User: The target is a Dabb family protein from Actinomycetes, possibly just one domain of it: MIKRVVLVRTDRPARIDDELARLAGLRGTVPCLRDIEVAADIGGRCLGYDRMFALSFGDAEDIAAWSDHPAHAPLRTTLLRDAELLVFEYRTPTIISQSDTKHLSY

The starting binder is an antibody Fv, numbered sequentially along each chain: VH: QVQLQQSGAELVRPGTSVKMSCKAAGYTFTDYYMGWIKQRPGHGLEWIGDIHPGYGEINYNEKFKVKATLTADTSSVTAYMQLSSLTSEDSAIYYCTRLVDTDDNYWGQGTLVTVSA VL: DIVMTQSPSSLAMSVGQKVTLSCKSSQSLLDILDGNILLAWYQQKPGQSPKMLVYFASKRESGVPDRFIGSGSGTDFTLTISSVQAEDLADYFCQQDYSIPVTFGAGTKLELK

Predicted complex (target, then binder):
């Protein structure tokens, strides 16, 4: 399973929140999306990236199907016009543990 | 089927205004930006602006911000563009389009505007 | 504004020849959200509305013949017609929808000899 986490910074939070609510409403209606999570930062240490959404995909074919999905194009347009994005994508389950951290230099 | 039906050709005099329509069918009108494109011979395609009928957001190309006014009526599922203070430079074909970057891209048939003294 | 520069402005070809049209953007069109390039190619036949042929720089629209091949990365893009047919007589435009204002190239007119 592949997970995409998107952090959002915006000068138009009401507009972005409307868009994220629309995205959350797609849960269970889009076969290529196994899950959708939407959240707001509570820590105050996010450098202004205080909104988040996360998408779960079964595989790379699901990612390609989402890129072409009719509901995604207007969402992409709005986010690119009205926000700055940080995108982090990874395969689940994660393999990083305390015993493995000796090799990561972090 | 997605369809965009534009109003008929307009022959108008300089200094007047014209309002054209784009009736949408076959999709959720309030979920997509509706764009407007000007085409003149020798000038290519120019994006005038777009409107999101659901959010009420309107974006103009700065070049057209004084010239064009975009509106939408969700009850009639129709987008409108008004051009003001017409000159010969406004003689063109005007397209409405659901301008997306995927295979759901759709264009109206165009509205010919001719500005003649 | 993102400037889209097309070349050549016109081109005369015989049926069956390979045609390559160039489009250059003044900046990257890479969509950070999905990793797709927000570059499209349109065909406009005389008296018709523009029709999308290619999106995401290289993906053909449904129903578009295999002879239309979009490619490129960074700021340099091409549309190749591997074997030109008589019905391919048209104007061809590239377009970015990465940022507003949405901008088009000036077009390439394809003529048959």
């Amino acid at each position: 399973m592949i997970k995409r986490v998107v952090l959002v910074r915006t000068d138009r939070p009401a507009r972005i929140d409307d868009e994220l609510a629309r995205l959350a409403g797609l849960r269970g209606t889009v076969p290529c999306l196994r899950d959708i999570e939407v959240a707001a930062d509570i820590g105050g240490r996010c450098l202004g990236y205080d909104r988040m959404f996360a998408l779960s995909f079964g595989d790379a074919e699901d990612i390609a199907a989402w890129s072409d999905h009719p509901a995604h194009a207007p969402l992409r347009t709005t986010l690119l016009r009205d926000a700055e994005l940080l995108v982090f994508e990874y395969r689940t389950p994660t393999i990083i543990s305390q015993s493995d951290t000796k090799h990561l230099s972090y | 089927q997605v369809q965009l039906q534009q109003s008929g050709a307009e022959l108008v005099r300089p200094g007047t205004s014209v309002k054209m329509s784009c009736k949408a069918a076959g999709y959720t009108f309030t979920d997509y930006y509706m764009g407007w494109i000007k085409q003149r011979p020798g000038h290519g395609l120019e994006w005038i602006g777009d409107i999101h009928p659901g959010y009420g957001e309107i974006n103009y190309n700065e070049k057209f911000k004084v010239k064009a006014t975009l509106t939408a009526d969700t009850s009639s599922v129709t987008a409108y563009m008004q051009l003001s203070s017409l000159t010969s430079e406004d003689s063109a074909i005007y397209y409405c389009t659901r301008l997306v970057d995927t295979d759901d891209n759709y264009w109206g048939q165009g509205t010919l505007v001719t500005v003649s003294a | 504004d993102i400037v889209m520069t097309q070349s050549p402005s016109s081109l005369a070809m015989s049926v069956g020849q390979k045609v390559t049209l160039s489009c250059k953007s003044s900046q990257s069109l890479l969509d950070i959200l999905d990793g797709n390039i927000l570059l499209a190619w349109y065909q406009q036949k005389p008296g018709q509305s523009p029709k999308m042929l290619v999106y995401f720089a290289s993906k053909r629209e449904s129903g578009v013949p295999d002879r239309f091949i979009g490619s490129g990365s960074g700021t340099d893009f091409t549309l190749t017609i591997s074997s030109v047919q008589a019905e391919d007589l048209a104007d061809y435009f590239c377009q970015q929808d990465y940022s507003i204002p949405v901008t088009f190239g000036a077009g390439t007119k394809l003529e048959l000899k």

Where does it sit?

Model: Mostly on the target's helices. The heavy-chain loops meet target R12, R15, E19 and the stretch from P70 to R81. Light-chain CDR-L1 reaches target H72, R76 and the strand residues R4, V6 and L85. Nothing here is measured in a lab: all structures and outcomes are a model's predictions.

User: The first round combines light-chain I32→V and D34→E. Beneficial, detrimental or neutral?

Model: Detrimental, by prediction. In CDR-L1, I32 rests against target L85, while D34 forms salt bridges with target R4 and R76 and a hydrogen bond with H72. The variant cannot be placed reliably, and the two substitutions' effects are inseparable.

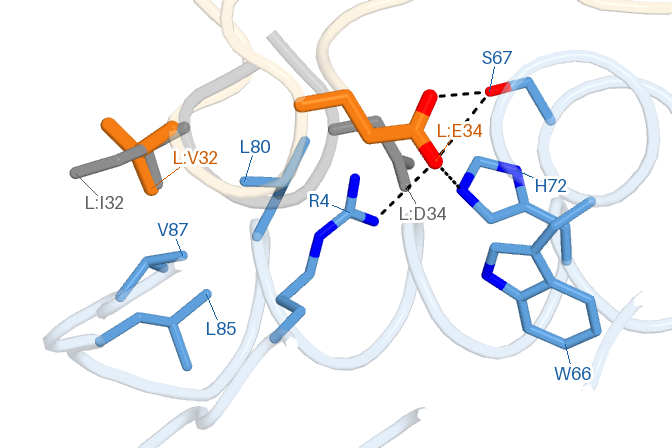
Light-chain I32→V and D34→E near target R4, H72 and L85, with old side chains gray, new ones orange and target residues blue. Dashes in these pictures mark polar contacts in a single prediction; only those that persist from model to model count as bonds in the text.

User: Is light-chain L33→F an improvement or a regression?

Model: A predicted regression. The leucine nestles among target V6, H72, R76, L79 and L85. Phenylalanine reaches F53 and L75 but leaves H72, and light-chain D34 loses its bridge to target R4. The larger ring may fit this mostly hydrophobic pocket less well.

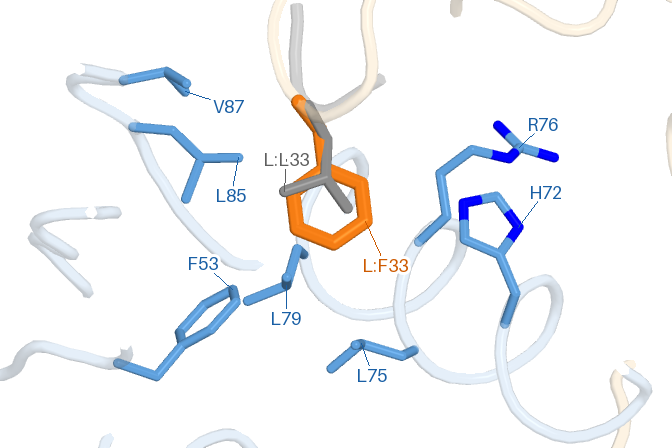
Light-chain L33→F among target F53, H72, L75, R76, L79 and L85.

User: Does light-chain D34→G reduce affinity?

Model: Yes, predicted affinity falls, and no dependable pose emerges. Glycine has no side chain to pair with target R4 and R76, which probably costs the loop an anchor.

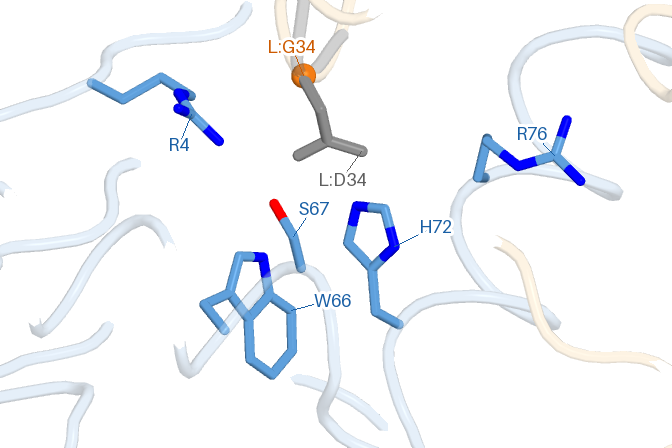
Light-chain D34→G near target R4, H72 and R76.

User: How would you label light-chain Y55→R?

Model: Detrimental in the model. This framework tyrosine lies against target D68 and hydrogen-bonds to it. Arginine could in principle pair with that acid, but the pose becomes uncertain, suggesting that the ring's fit matters.

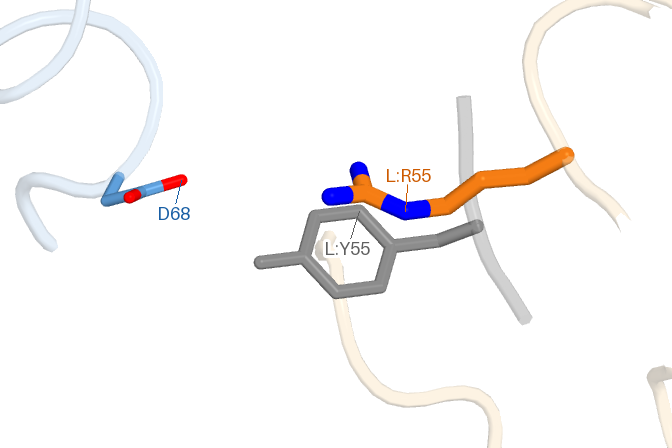
Light-chain Y55→R beside target D68.

User: Is heavy-chain Y33→W a step forward or back?

Model: Neither; it is predicted to perform on par. Both rings touch target T77 from CDR-H1, and tryptophan adds a hydrogen bond to T78 without evident benefit. The starting design remains the best design so far.

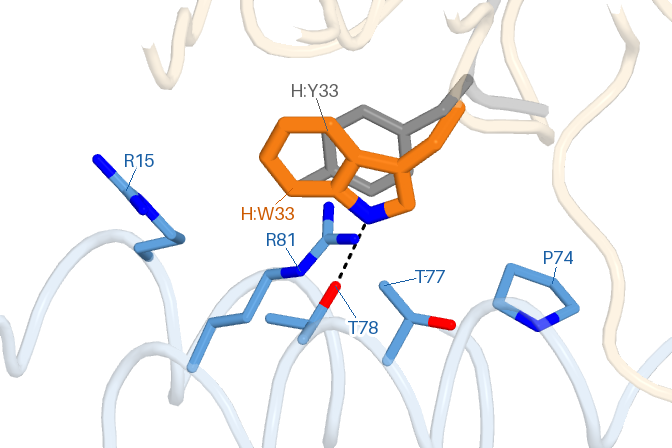
Heavy-chain Y33→W near target T77 and T78.

User: Does light-chain D34→R weaken binding?

Model: Yes, predicted affinity drops sharply, with no trustworthy pose. A positive side chain replaces the acid that bridges target R4 and R76, so repulsion and crowding are plausible causes.

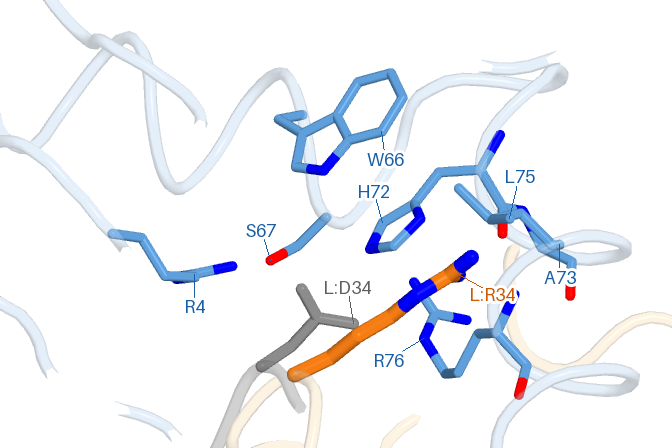
Light-chain D34→R, laid onto the earlier design's pose, near target R4, H72 and R76.

User: Which label fits heavy-chain D50→Q?

Model: Neutral, as modelled, so it is not kept. This CDR-H2 aspartate pairs with target R81, whereas glutamine only grazes T77. The salt bridge seems dispensable, though a new backbone hydrogen bond between light-chain D97 and target R76 may compensate.

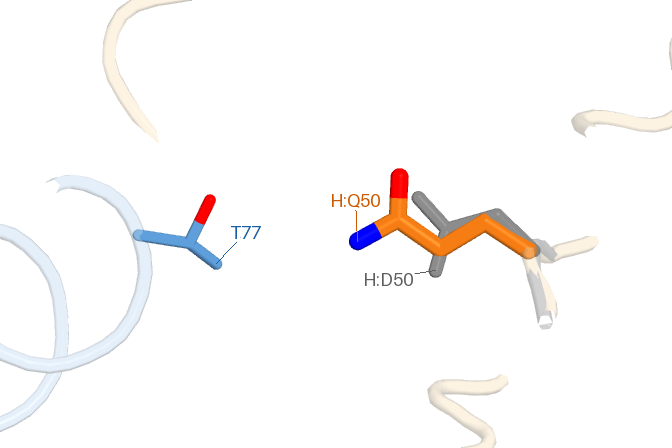
Heavy-chain D50→Q near target T77, with the old binder laid onto the new pose.

User: Are heavy-chain Y32→F and Y33→W together an improvement or a regression?

Model: A large predicted regression, leaving the pose unresolved. Y32 touches target P74 and hydrogen-bonds to the backbone of P70, a bond phenylalanine's side chain cannot make. Since Y33→W alone is neutral, suspicion falls on the missing hydroxyl or on the combination.

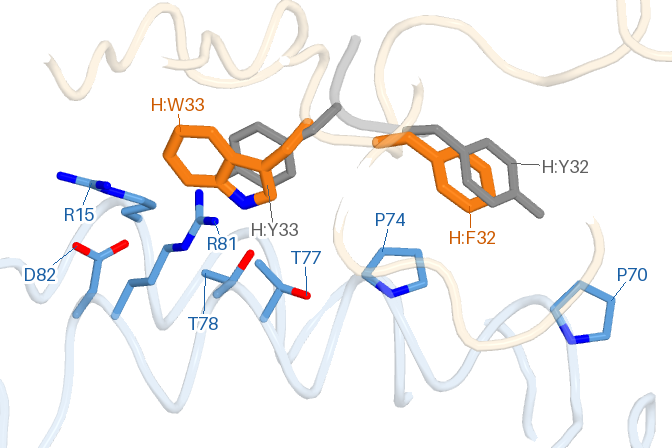
Heavy-chain Y32→F and Y33→W near target P70, P74 and T77.

User: Do heavy-chain D50→Y and D101→W lower affinity?

Model: Yes, computed affinity decreases, and the binder has no clear placement. Bulky rings replace the acids paired with target R81 and R76, respectively. Position 50 tolerates losing its charge, so the cause could be bulk there or the change at 101 in CDR-H3.

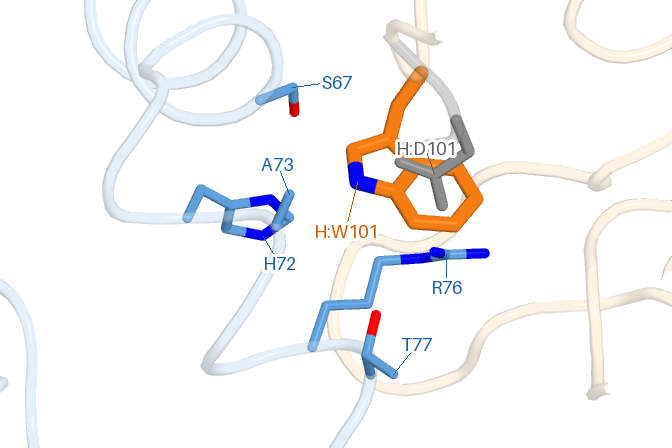
Heavy-chain D101→W near target H72, A73, R76 and T77.

User: Is light-chain I32→L beneficial, detrimental or neutral?

Model: Beneficial, by prediction, making this the best design so far. Isoleucine leans on target L85, while leucine only brushes V87. Light-chain D34 also loses its bridge to target R4, and heavy-chain E57 nears the like-charged target D82. These contacts do not explain the gain.

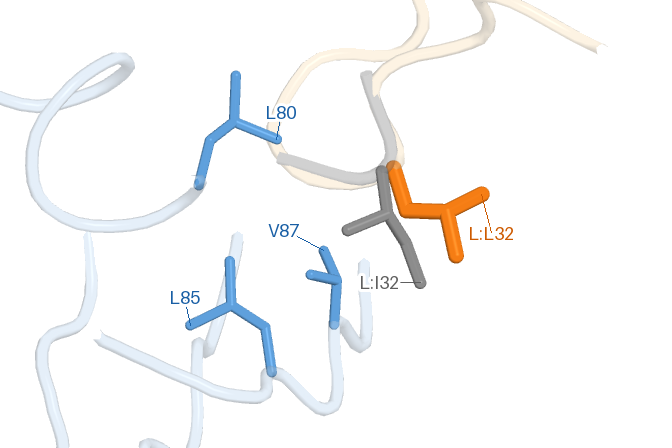
Light-chain I32→L near target L80, L85 and V87.

User: Does heavy-chain Y55→W improve on that or regress?

Model: It regresses heavily in the prediction, with no credible pose. This CDR-H2 tyrosine lies against target R15 and D18 and hydrogen-bonds to E19. Tryptophan is larger and lacks the hydroxyl, and either difference could spoil the fit.

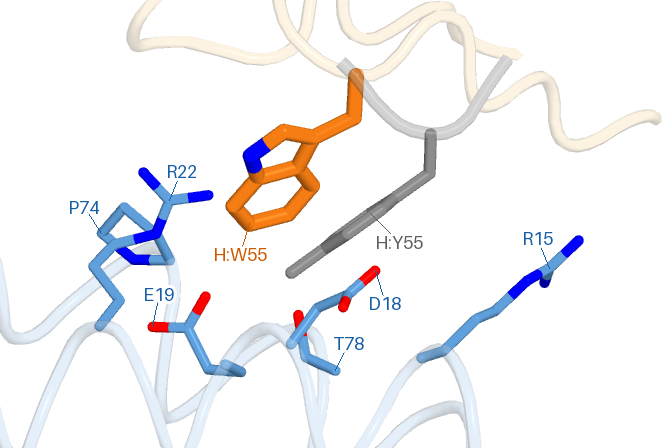
Heavy-chain Y55→W near target R15, D18 and E19.

User: Does light-chain D31→E reduce affinity?

Model: No, predicted affinity rises substantially, and the substitution is kept. The aspartate touches target L80 and forms a salt bridge with R76; glutamate retains only L80. Meanwhile, light-chain D34 regains its bridge to target R4 and its packing against H72. The longer side chain may let CDR-L1 settle better.

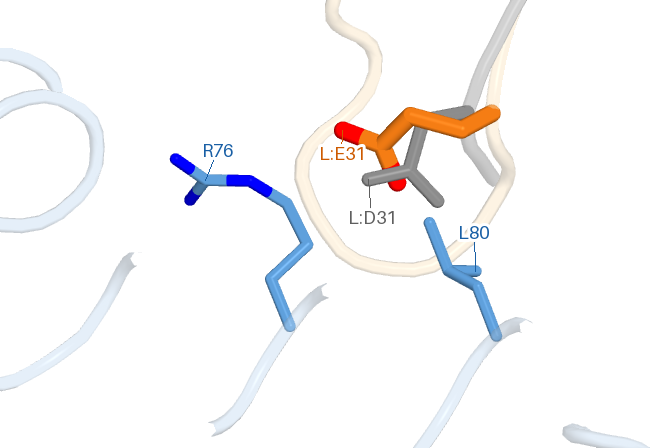
Light-chain D31→E near target R76 and L80.

User: What label does heavy-chain Y33→T get?

Model: Detrimental, the model indicates. The tyrosine now covers target T77 and R81, whereas threonine scarcely reaches R81. With tryptophan tolerated earlier, this position seems to need a large ring.

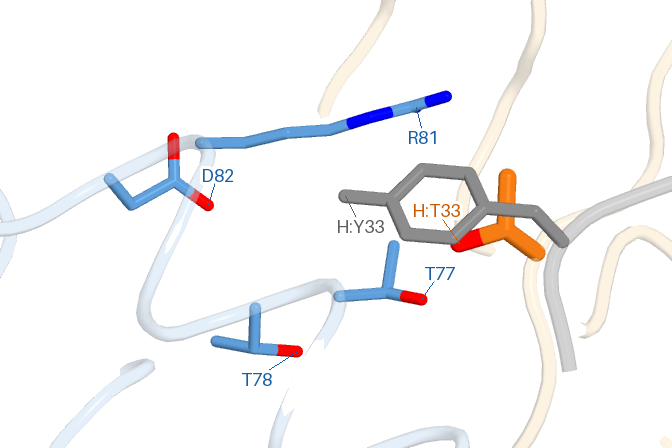
Heavy-chain Y33→T near target T77 and R81.

User: Is light-chain E61→A with V102→I an improvement or a regression?

Model: A predicted improvement, and both are carried forward. Position 61 in CDR-L2 has no consistent target contact before or after. In CDR-L3, isoleucine just reaches target R81, where valine has no stable contact. That hardly explains the gain, and neither substitution can be credited alone.

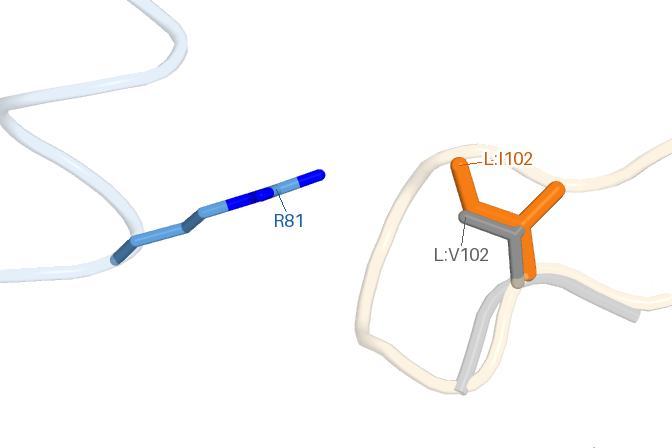
Light-chain V102→I beside target R81.

User: Does light-chain D34→N cost affinity?

Model: Yes, expected affinity falls steeply, and the pose is unreliable. Asparagine has nearly the same shape as aspartate but cannot form salt bridges with target R4 and R76. Alongside the glycine and arginine results, this points to a need for negative charge.

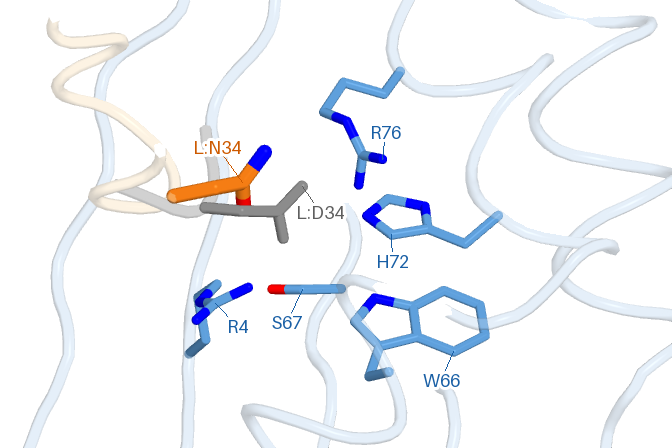
Light-chain D34→N, laid onto the earlier design's pose, near target R4, H72 and R76.

User: How would you label heavy-chain D31→T with light-chain L32→I?

Model: Beneficial, as computed, and both are kept. In CDR-H1, threonine trades a salt bridge with target R22 for light contact with R22 and P74. The restored isoleucine packs against target L85 and V87, where leucine only skims V87, and heavy-chain E57 moves away from target D82. Leucine is favored in the earlier round, so either context matters or the threonine drives the gain.

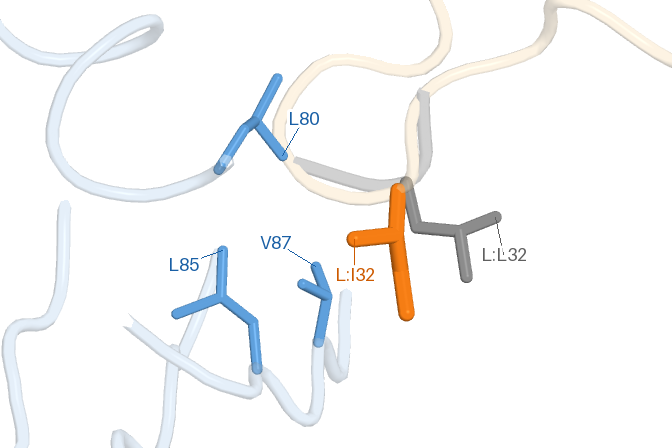
Light-chain L32→I near target L80, L85 and V87.

User: Which design is best overall?

Model: This last one, predicted to bind far better than the start and with a confidently modelled interface. It carries heavy-chain D31→T and light-chain D31→E, E61→A and V102→I: VH: QVQLQQSGAELVRPGTSVKMSCKAAGYTFTTYYMGWIKQRPGHGLEWIGDIHPGYGEINYNEKFKVKATLTADTSSVTAYMQLSSLTSEDSAIYYCTRLVDTDDNYWGQGTLVTVSA VL: DIVMTQSPSSLAMSVGQKVTLSCKSSQSLLEILDGNILLAWYQQKPGQSPKMLVYFASKRASGVPDRFIGSGSGTDFTLTISSVQAEDLADYFCQQDYSIPITFGAGTKLELK

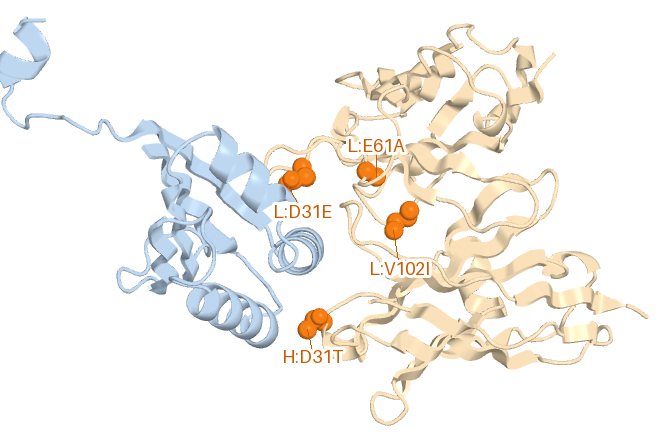
The whole final complex, with the target pale blue, the binder pale orange and side chains that differ from the start as orange spheres.

User: What does this target want from a binder?

Model: The predictions favor a CDR-L1 with aspartate at light-chain 34 between target R4 and R76, leucine at 33 in the pocket around target V6, L79 and L85, and glutamate at 31 against target L80. Light-chain 32 suits isoleucine or leucine, depending on context.

They also favor tyrosine at heavy-chain 55 against target E19 and at light-chain 55 against target D68, a large aromatic at heavy-chain 33 over target T77, and probably tyrosine at heavy-chain 32. Heavy-chain E57 and D101 pair with target arginines, though neither is tested alone, and heavy-chain 50 tolerates glutamine.

They disfavor removing or reversing the charge at light-chain 34, enlarging light-chain 33 or heavy-chain 55, shrinking heavy-chain 33, and putting arginine at light-chain 55.